# Antibody variants against a bacterial damage-inducible protein

The target is a bacterial damage-inducible protein, or possibly one domain of it. Its site spans strands bearing hydrophobic and charged side chains, a basic helix and neighbouring loops.

Target sequence: MRLILRTSQFKRDVKRLEKRSKDLGKLKDIFLVLARGEELAQRYSDHLLVGQYKGTRECHIEPDWLLIYERTENELILIRTGSHADLFKS

Starting antibody Fv: VH: QVQLVQSGAEVKKPGASVKVSCKAFGYTHGFAKTHWVRQAPGQGLEWVGWIRPGMGEINYAQKFQGRVTMTRDTSISTAYMELSRLRSDDTAVYYCARDRGGVGILPIWGQGTMVTVSS VL: DIQMTQSPSSVSASVGDRVTIACRASESIETDLNWYQQRPGKAPQLLIYAASRLQSGVPSRFSGSGSGTDFTLTINSLQPEDFATYYCQQSDDETLTFGGGTKLEIK

Predicted complex (target, then binder):
């Protein structure tokens, strides 16, 4: 199981989602699958990002709830999570 | 594997500005930050700020707010730090460093750029 | 900002010795604590990240421990190349703060 690293922005994103009463258990289930090195089911739309986010991946916890992450052999880096508006409007 | 190569040494007079470049060779990551860290002769490391090249987001140490500007040119994988209104106590080696995935772990450092401010 | 206090500021030791360097944060930073080695005239090099994880290529004689506010770097069986300055660094609040450094000198 990979070491899970969280950006400071990810920690703030999680606090925001808690205030919105989002089910953080869904988020945890997904990033634990990723940390074990397993593939996500097709419905989570896991894919590489391009352009300004080149080198990261995104998956959909829900249709408008994204997880942006990077995975190496030894680490899972949780970069951001939230709605498309949260992550791409700044 | 990433390498960071910085521009050459600069000698400046008080009140001038300096612009240091940091070119990345290899992997570029949109959420990774390019940090600037300086070290005055015989002193410790002092964080100046970071820029996130993908989105252009910046964060400066309070001490440098108003005097530092960090920019980037993603087409040539280069970050810049400009420090204005230079003083003699700005004499230092200025390092760029690339963080790991935006988490503030700095595995990759440039060679450093000596900036000397003397009247 | 979070202040990082390193101790000692310098230490003299012999090849083969065990050395421990301490770093204290002014508030909890969980495990967001990194250690760097800097040889004279060179850029810093990452040794330890996330308080206790060895960076790739770092000898196993280096180890880190701690969480919250109190952290240590331990060097077992010092080698000649280990005489350098060591810095701790935190990144918990998106700003970076370095400790004042610990210079490790040959006795």
């Amino acid at each position: 199981m990979r070491l899970i690293l969280r950006t400071s922005q990810f920690k703030r994103d999680v606090k925001r989602l808690e205030k919105r009463s989002k089910d953080l258990g869904k988020l945890k289930d997904i990033f634990l699958v990723l940390a074990r090195g397993e593939e996500l089911a097709q419905r989570y739309s896991d894919h590489l990002l391009v352009g300004q986010y080149k080198g990261t991946r995104e998956c959909h916890i829900e249709p408008d709830w994204l997880l942006i992450y990077e995975r190496t052999e030894n680490e899972l880096i949780l970069i951001r999570t939230g709605s498309h508006a949260d992550l791409f409007k700044s | 594997q990433v390498q960071l190569v910085q521009s050459g040494a600069e000698v400046k007079k008080p009140g001038a500005s300096v612009k240091v470049s940091c070119k990345a060779f290899g992997y570029t990551h949109g959420f990774a930050k390019t940090h600037w860290v300086r070290q005055a002769p015989g002193q410790g490391l002092e964080w100046v700020g970071w820029i996130r090249p993908g989105m252009g987001e910046i964060n400066y140490a309070q001490k440098f707010q108003g005097r530092v500007t960090m920019t980037r040119d993603t087409s040539i994988s280069t970050a810049y730090m400009e420090l204005s209104r230079l003083r003699s106590d700005d004499t230092a080696v200025y390092y760029c460093a690339r963080d790991r995935g935006g988490v503030g772990i700095l595995p990759i450092w440039g060679q450093g750029t000596m900036v000397t401010v003397s009247s | 900002d979070i202040q990082m206090t390193q101790s000692p500021s310098s230490v003299s030791a012999s090849v083969g010795d065990r050395v421990t360097i301490a770093c204290r944060a002014s508030e909890s930073i969980e495990t967001d604590l990194n250690w760097y080695q800097q040889r004279p005239g060179k850029a810093p090099q990452l040794l330890i990240y996330a308080a206790s994880r060895l960076q790739s290529g770092v000898p196993s004689r280096f180890s880190g421990s701690g969480s919250g506010t109190d952290f240590t770097l331990t060097i077992n069986s010092l080698q000649p190349e280990d005489f350098a300055t060591y810095y701790c660094q935190q990144s918990d609040d998106e700003t970076l703060t370095f400790g004042g450094g610990t210079k490790l000198e040959i006795k």

HC and LC mark the binder's heavy and light chains, and residues without a chain label belong to the target. Numbering is sequential along each chain rather than following an antibody scheme. All structures and binding effects here are computed, not measured. Each design modifies the incumbent, the best design so far.

## 1. HC Gly30Arg/LC Tyr49Glu

The first change is HC Gly30Arg/LC Tyr49Glu, which hurts predicted binding. In the incumbent, HC Gly30 forms a backbone-to-backbone hydrogen bond with target Lys54, while LC Tyr49 lies against Glu75 and hydrogen-bonds to it. The variant cannot be placed reliably, so repulsion between LC Glu49 and target Glu75 is only a possible explanation.

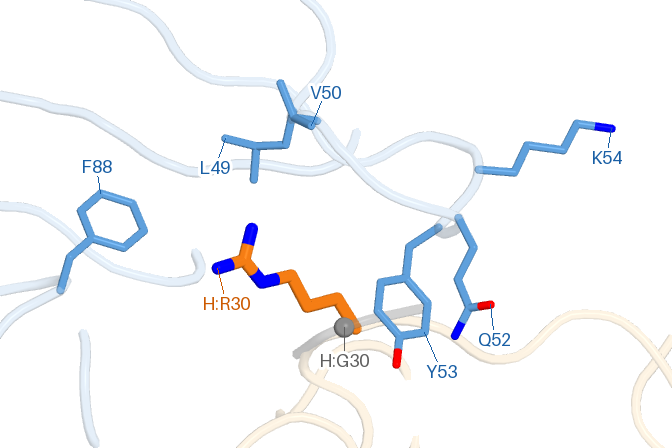
HC Gly30Arg, with the old residue gray and the new orange, near target Gln52, Tyr53 and Lys54 in blue. In every panel, a dashed line is a polar contact in that particular model; some don't hold up in repeat predictions, and the text doesn't count them.

## 2. HC Phe31Tyr/HC Val103Leu

HC Phe31Tyr/HC Val103Leu is predicted to bind neither tighter nor looser than the incumbent, which stays. The tyrosine keeps the packing against target Tyr53, Ile79 and Arg80 but loses Ile68. The longer leucine adds Ile77 to its contacts with Leu5 and Thr7. The effects may cancel, or both may be small.

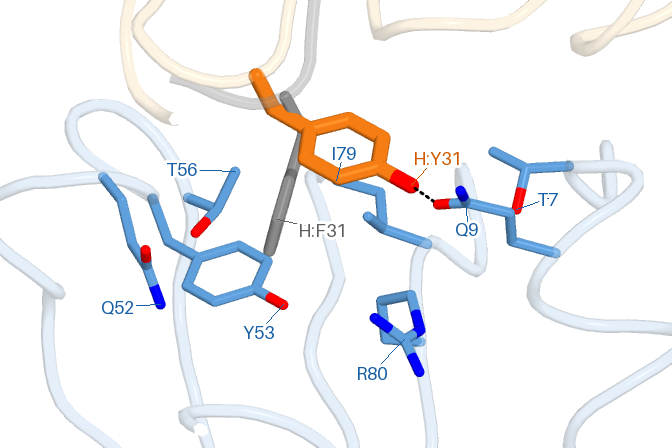
HC Phe31Tyr near target Tyr53, Ile79 and Arg80.

## 3. HC Phe31Met

HC Phe31Met leaves predicted affinity about as is, and is not kept. Methionine still meets target Tyr53 and Ile79 but gives up Ile68 and Arg80. This suggests that hydrophobic bulk can serve here without an aromatic ring.

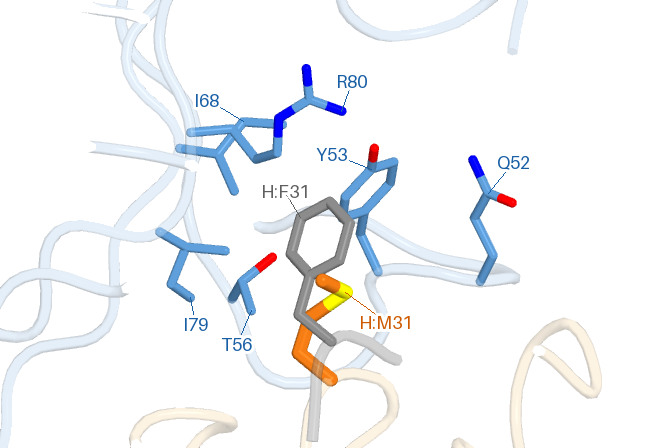
HC Phe31Met near target Tyr53, Ile68, Ile79 and Arg80.

## 4. HC Val103Leu/LC Glu94Asp

When HC Val103Leu/LC Glu94Asp is introduced, modelled binding improves, and the pair joins the incumbent. Leucine extends valine's packing beyond target Leu5 and Thr7 to Arg6 and Ile77. The shorter LC Asp94 sheds glutamate's packing but retains a salt bridge to Arg12 and hydrogen bonding to Ser8. Better filling of the strand surface may help, but the leucine was also present in design 2, and neither substitution is isolated.

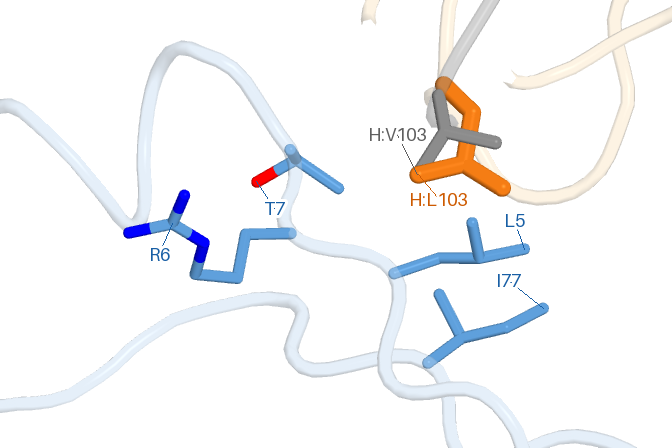
HC Val103Leu near target Leu5, Arg6, Thr7 and Ile77.

## 5. HC Gly104Asn

With HC Gly104Asn, predicted binding is up against the incumbent, and the substitution carries forward. Glycine has no persistent target contact, and asparagine only grazes Ser8. Hydrogen bonding to Ser8 shifts from LC Asp94 to the backbone of LC Asp92. The benefit may be indirect, since the new contact alone hardly explains it.

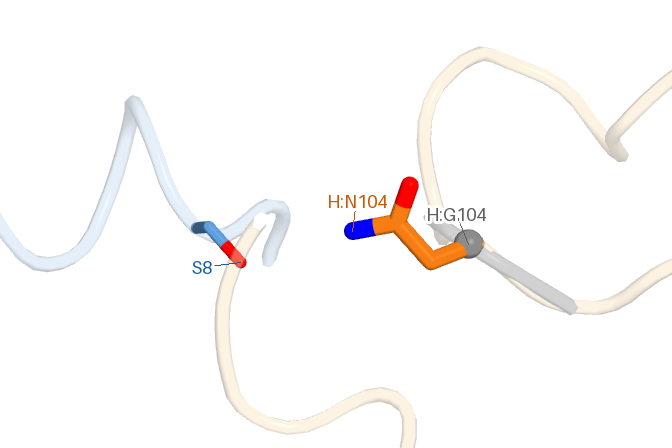
HC Gly104Asn near target Ser8.

## 6. HC Phe31Glu/HC Met55Thr

In the presence of HC Phe31Glu/HC Met55Thr, computed binding appears greatly diminished. Glutamate stays against target Tyr53 and Ile79 but loses the ring's contacts with Thr7 and Arg80. Threonine loses methionine's packing against Gln52. Burying a charge in a largely hydrophobic patch is a plausible cost, though either substitution could contribute.

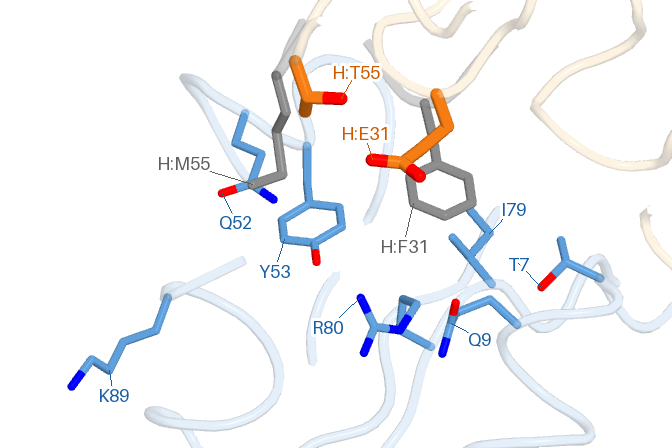
HC Phe31Glu/HC Met55Thr near target Gln52, Tyr53, Ile79 and Arg80.

## 7. HC Leu103Asp/LC Tyr49Phe

Consider HC Leu103Asp/LC Tyr49Phe: it badly hurts predicted binding. Aspartate replaces a leucine that covers target Leu5, Arg6, Thr7 and Ile77, while phenylalanine lacks the hydroxyl that bonds to Glu75. Both changes look chemically unfavorable, but no dependable model of the complex shows the new contacts.

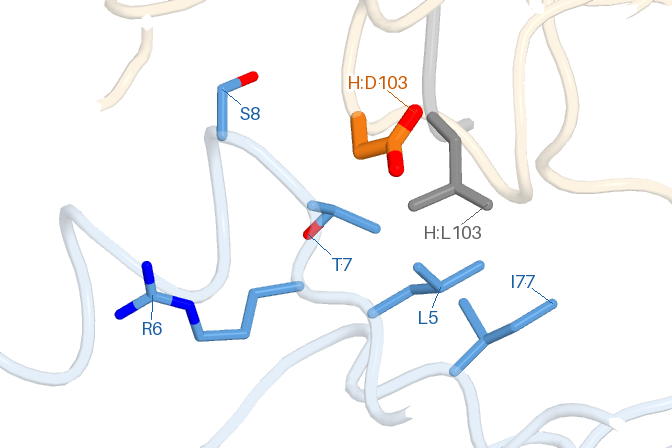
HC Leu103Asp near target Leu5, Arg6, Thr7 and Ile77.

## 8. HC Gly30Ser/HC Asn104Asp

HC Gly30Ser/HC Asn104Asp is expected to make a looser binder than the incumbent. Serine still hydrogen-bonds to the target Lys54 backbone and adds packing against Gln52. Aspartate, like asparagine, only brushes Ser8, whose hydrogen bond returns from LC Asp92 to LC Asp94. These contacts do not clearly explain the decline.

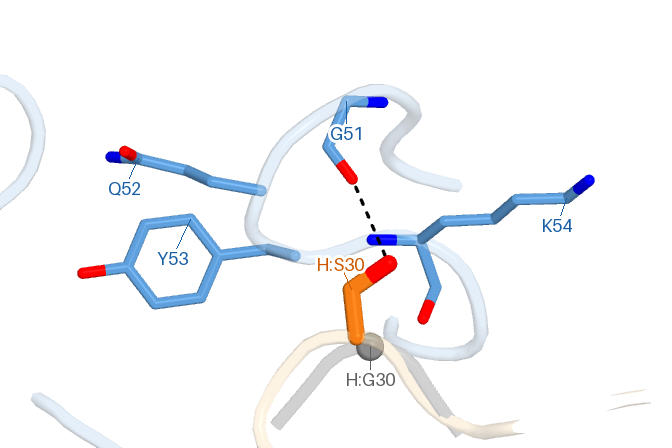
HC Gly30Ser near target Gln52 and Lys54.

## 9. HC His29Val/HC Leu103Val

HC His29Val/HC Leu103Val weakens predicted affinity. HC Val29 cannot reproduce histidine's hydrogen bond to target Glu70 and merely skims Lys54. HC Val103 keeps Leu5 and Thr7 but no longer reaches Arg6 or Ile77, and LC Glu30 loses its salt bridge to Arg6. Lost polar contacts and reduced packing could both matter.

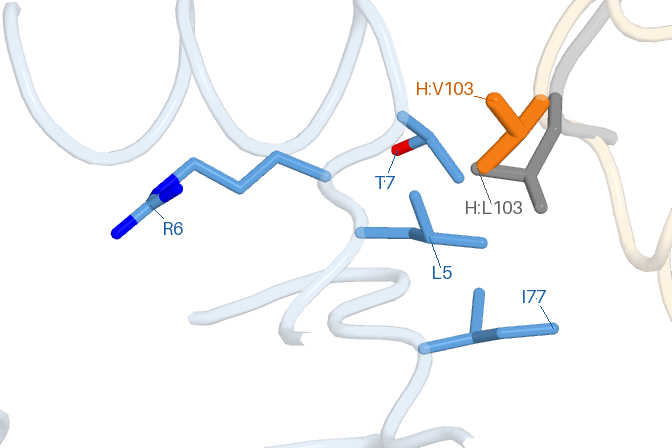
HC Leu103Val near target Leu5, Arg6, Thr7 and Ile77.

## 10. HC Arg100Gly

When HC Arg100Gly enters the incumbent, modelled binding declines. The salt bridge to target Glu75 disappears, and glycine makes no lasting contact in its place. CDR-H1 contacts also rearrange, with HC Gly30 losing its bond to Lys54 as HC Tyr27 engages that loop. The missing charge pair is the simplest explanation, though added flexibility may contribute.

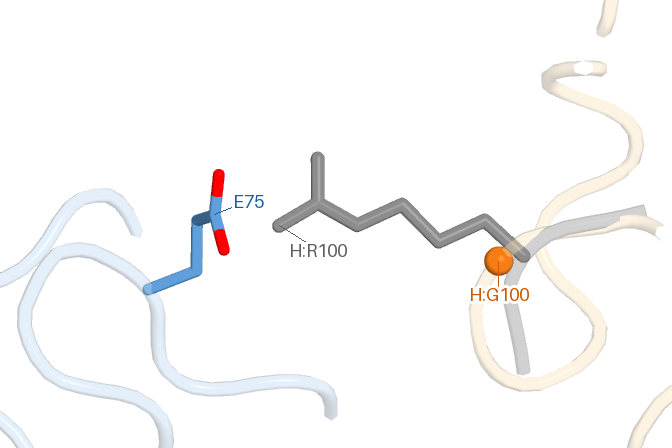
HC Arg100Gly near target Glu75.

## 11. LC Tyr49Pro/LC Asp93Asn

With LC Tyr49Pro/LC Asp93Asn, predicted binding is down against the incumbent. Proline loses tyrosine's hydrogen bond and packing with target Glu75 and may strain the framework. LC position 93 has only marginal contact with Ser8 either way. The contacts point toward the proline, without isolating it.

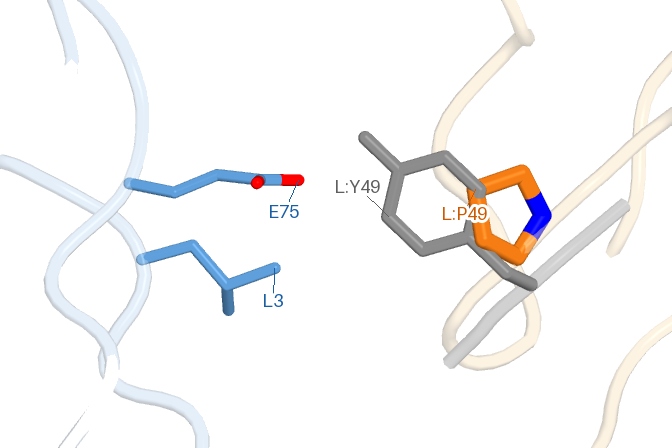
LC Tyr49Pro near target Leu3 and Glu75.

## 12. LC Asp94Thr

In the presence of LC Asp94Thr, computed binding appears sharply diminished. Threonine rests against target Arg12 but cannot form aspartate's salt bridge, and the bond from LC Asp92 to Ser8 also goes. A new hydrogen bond from HC Arg52 to Gln9 does not compensate. Negative charge beside Arg12 seems to matter more than contact alone.

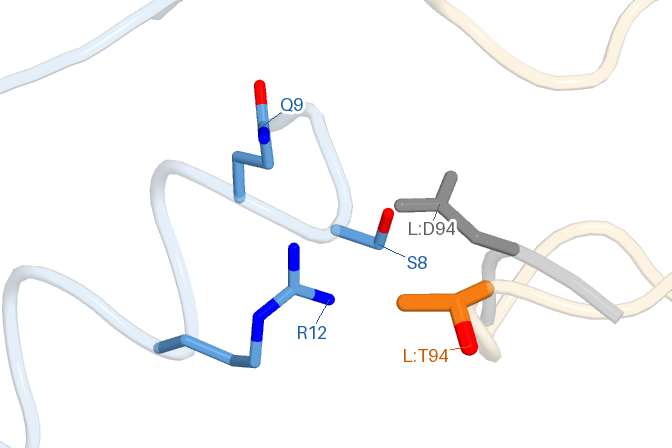
LC Asp94Thr near target Ser8, Gln9 and Arg12.

## 13. HC Gly101Ser/LC Ser91Arg

Consider HC Gly101Ser/LC Ser91Arg: it helps predicted binding, and both substitutions join the incumbent. Where glycine only grazes target Thr7 and Ile79, HC Ser101 hydrogen-bonds to Glu70 and sits against Ile77. LC Arg91 trades a faint contact with Ser8 for a hydrogen bond to the Arg6 backbone. Both find polar partners, which may outweigh the lost links from LC Glu30 to Arg6 and from the LC Asp92 backbone to Lys11.

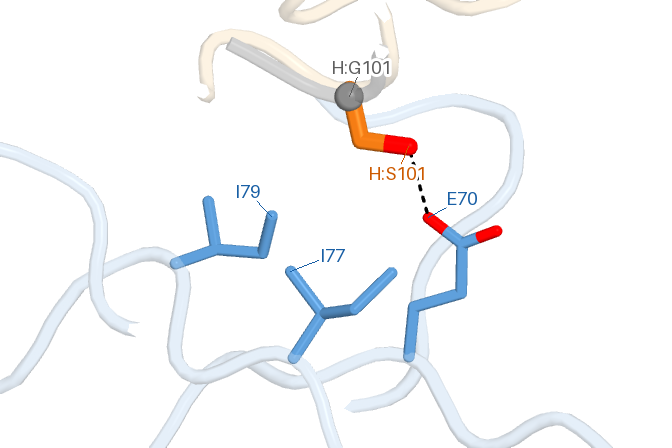
HC Gly101Ser near target Glu70, Ile77 and Ile79.

## 14. HC Glu57Arg/LC Tyr49Arg

HC Glu57Arg/LC Tyr49Arg is predicted to make the binder looser. HC Arg57 just reaches target Ser90, where glutamate has no stable contact. LC Arg49 replaces tyrosine's hydrogen bond and packing at Glu75 with a salt bridge. Elsewhere, HC Gly30 loses its bond to Lys54, and HC Phe31 loses Thr7 and Gln9. The new charge pair apparently does not repay the combined changes.

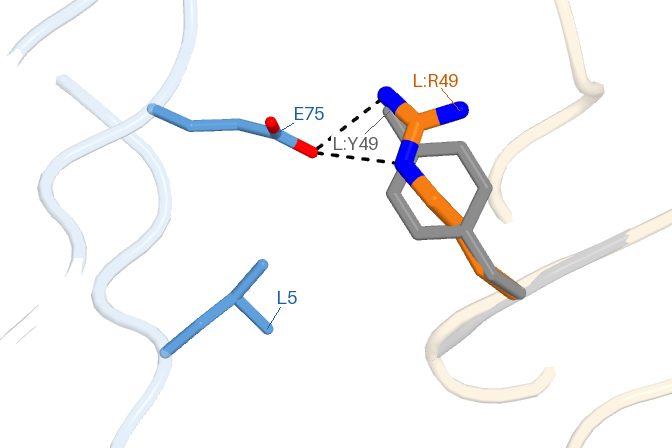
LC Tyr49Arg near target Leu5 and Glu75.

## 15. HC Arg100Lys/LC Arg53Met

HC Arg100Lys/LC Arg53Met leaves computed affinity about as is, so the incumbent stays. Lysine preserves the salt bridge to target Glu75, and methionine preserves the packing against Leu3. Each seems to supply what the arginine did: positive charge in the first case, a long nonpolar stretch in the second.

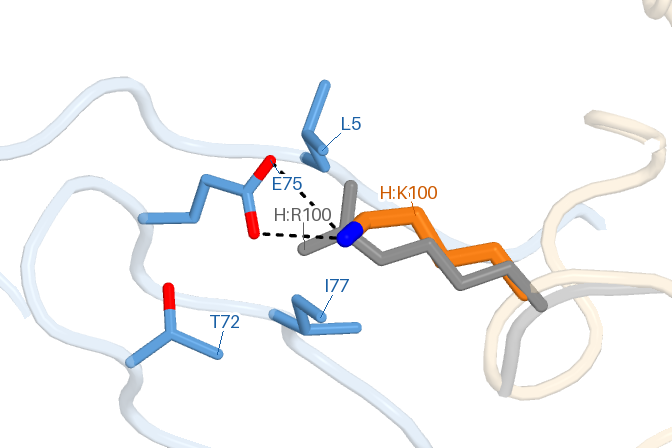
HC Arg100Lys near target Glu75 and Ile77.

## 16. HC Gly102Leu

When HC Gly102Leu is introduced, modelled binding declines steeply. Glycine lightly touches target Thr7, and leucine adds only a glancing contact with Ile79. Meanwhile, HC Gly30 loses its bond to Lys54, and HC Phe31 exchanges Thr7 and Gln9 for Thr56. Added bulk may displace neighbouring residues or disfavor a loop shape that glycine permits.

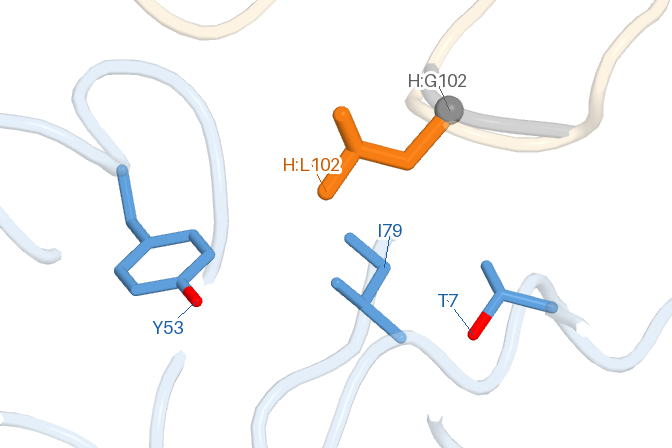
HC Gly102Leu near target Thr7, Tyr53 and Ile79.

## 17. HC Leu103Asp

With HC Leu103Asp alone, predicted binding is far below the incumbent's. Leucine's packing against target Leu5, Thr7 and Ile77 dwindles to slight contact with the latter two. A short, charged side chain probably covers this hydrophobic surface poorly and is costly to strip of water. The same effect may underlie design 7.

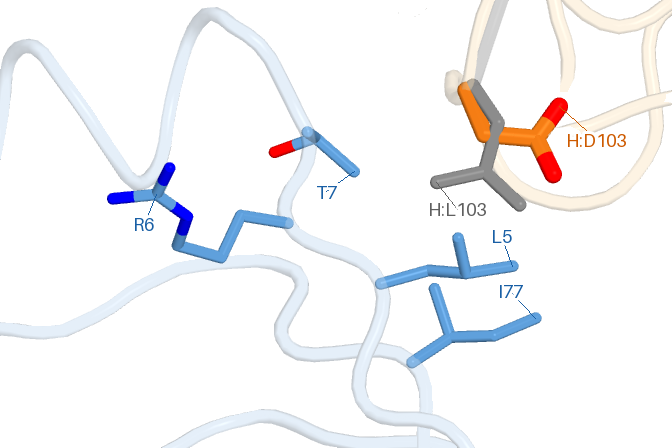
HC Leu103Asp near target Leu5, Thr7 and Ile77.

## The final incumbent

Design 13 ranks best overall, with a confidently modelled interface and far better predicted binding than the start. It carries HC Gly101Ser/Val103Leu/Gly104Asn and LC Ser91Arg/Glu94Asp.

Final sequence: VH: QVQLVQSGAEVKKPGASVKVSCKAFGYTHGFAKTHWVRQAPGQGLEWVGWIRPGMGEINYAQKFQGRVTMTRDTSISTAYMELSRLRSDDTAVYYCARDRSGLNILPIWGQGTMVTVSS VL: DIQMTQSPSSVSASVGDRVTIACRASESIETDLNWYQQRPGKAPQLLIYAASRLQSGVPSRFSGSGSGTDFTLTINSLQPEDFATYYCQQRDDDTLTFGGGTKLEIK

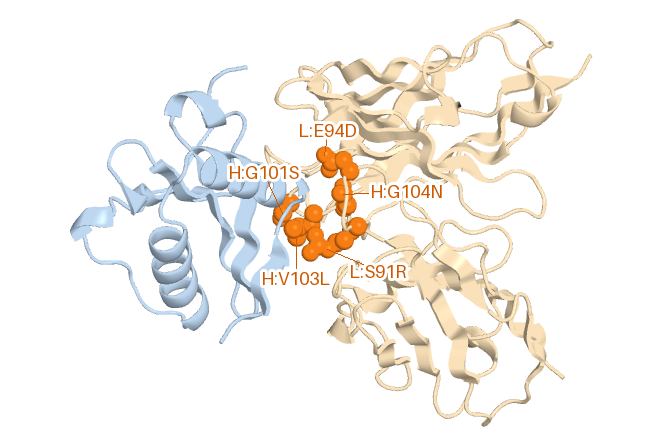
The final complex, with the target pale blue, the binder pale orange and side chains that differ from the start as orange spheres.

## What this target wants from a binder

The predictions favor hydrophobic packing flanked by complementary charges. Leucine at HC 103 covers target Leu5 and Ile77, while a bulky, uncharged residue at HC 31 covers Tyr53 and Ile79. An acid at LC 94 pairs with Arg12, and arginine or lysine at HC 100 pairs with Glu75. LC Asp32 and LC Asp92 meet Lys11 in the model, though neither is varied.

Asparagine is favored over glycine at HC 104, and HC Ser101 and LC Arg91 are favored together, bonding to Glu70 and the Arg6 backbone. Paired substitutions also support, less directly, keeping HC His29 by Glu70, HC Gly30 by Lys54 and LC Tyr49 by Glu75.

The predictions argue against an acid at HC 103 and probably at HC 31, against bulk in place of HC Gly102, and against removing the charges that meet target Arg12 and Glu75.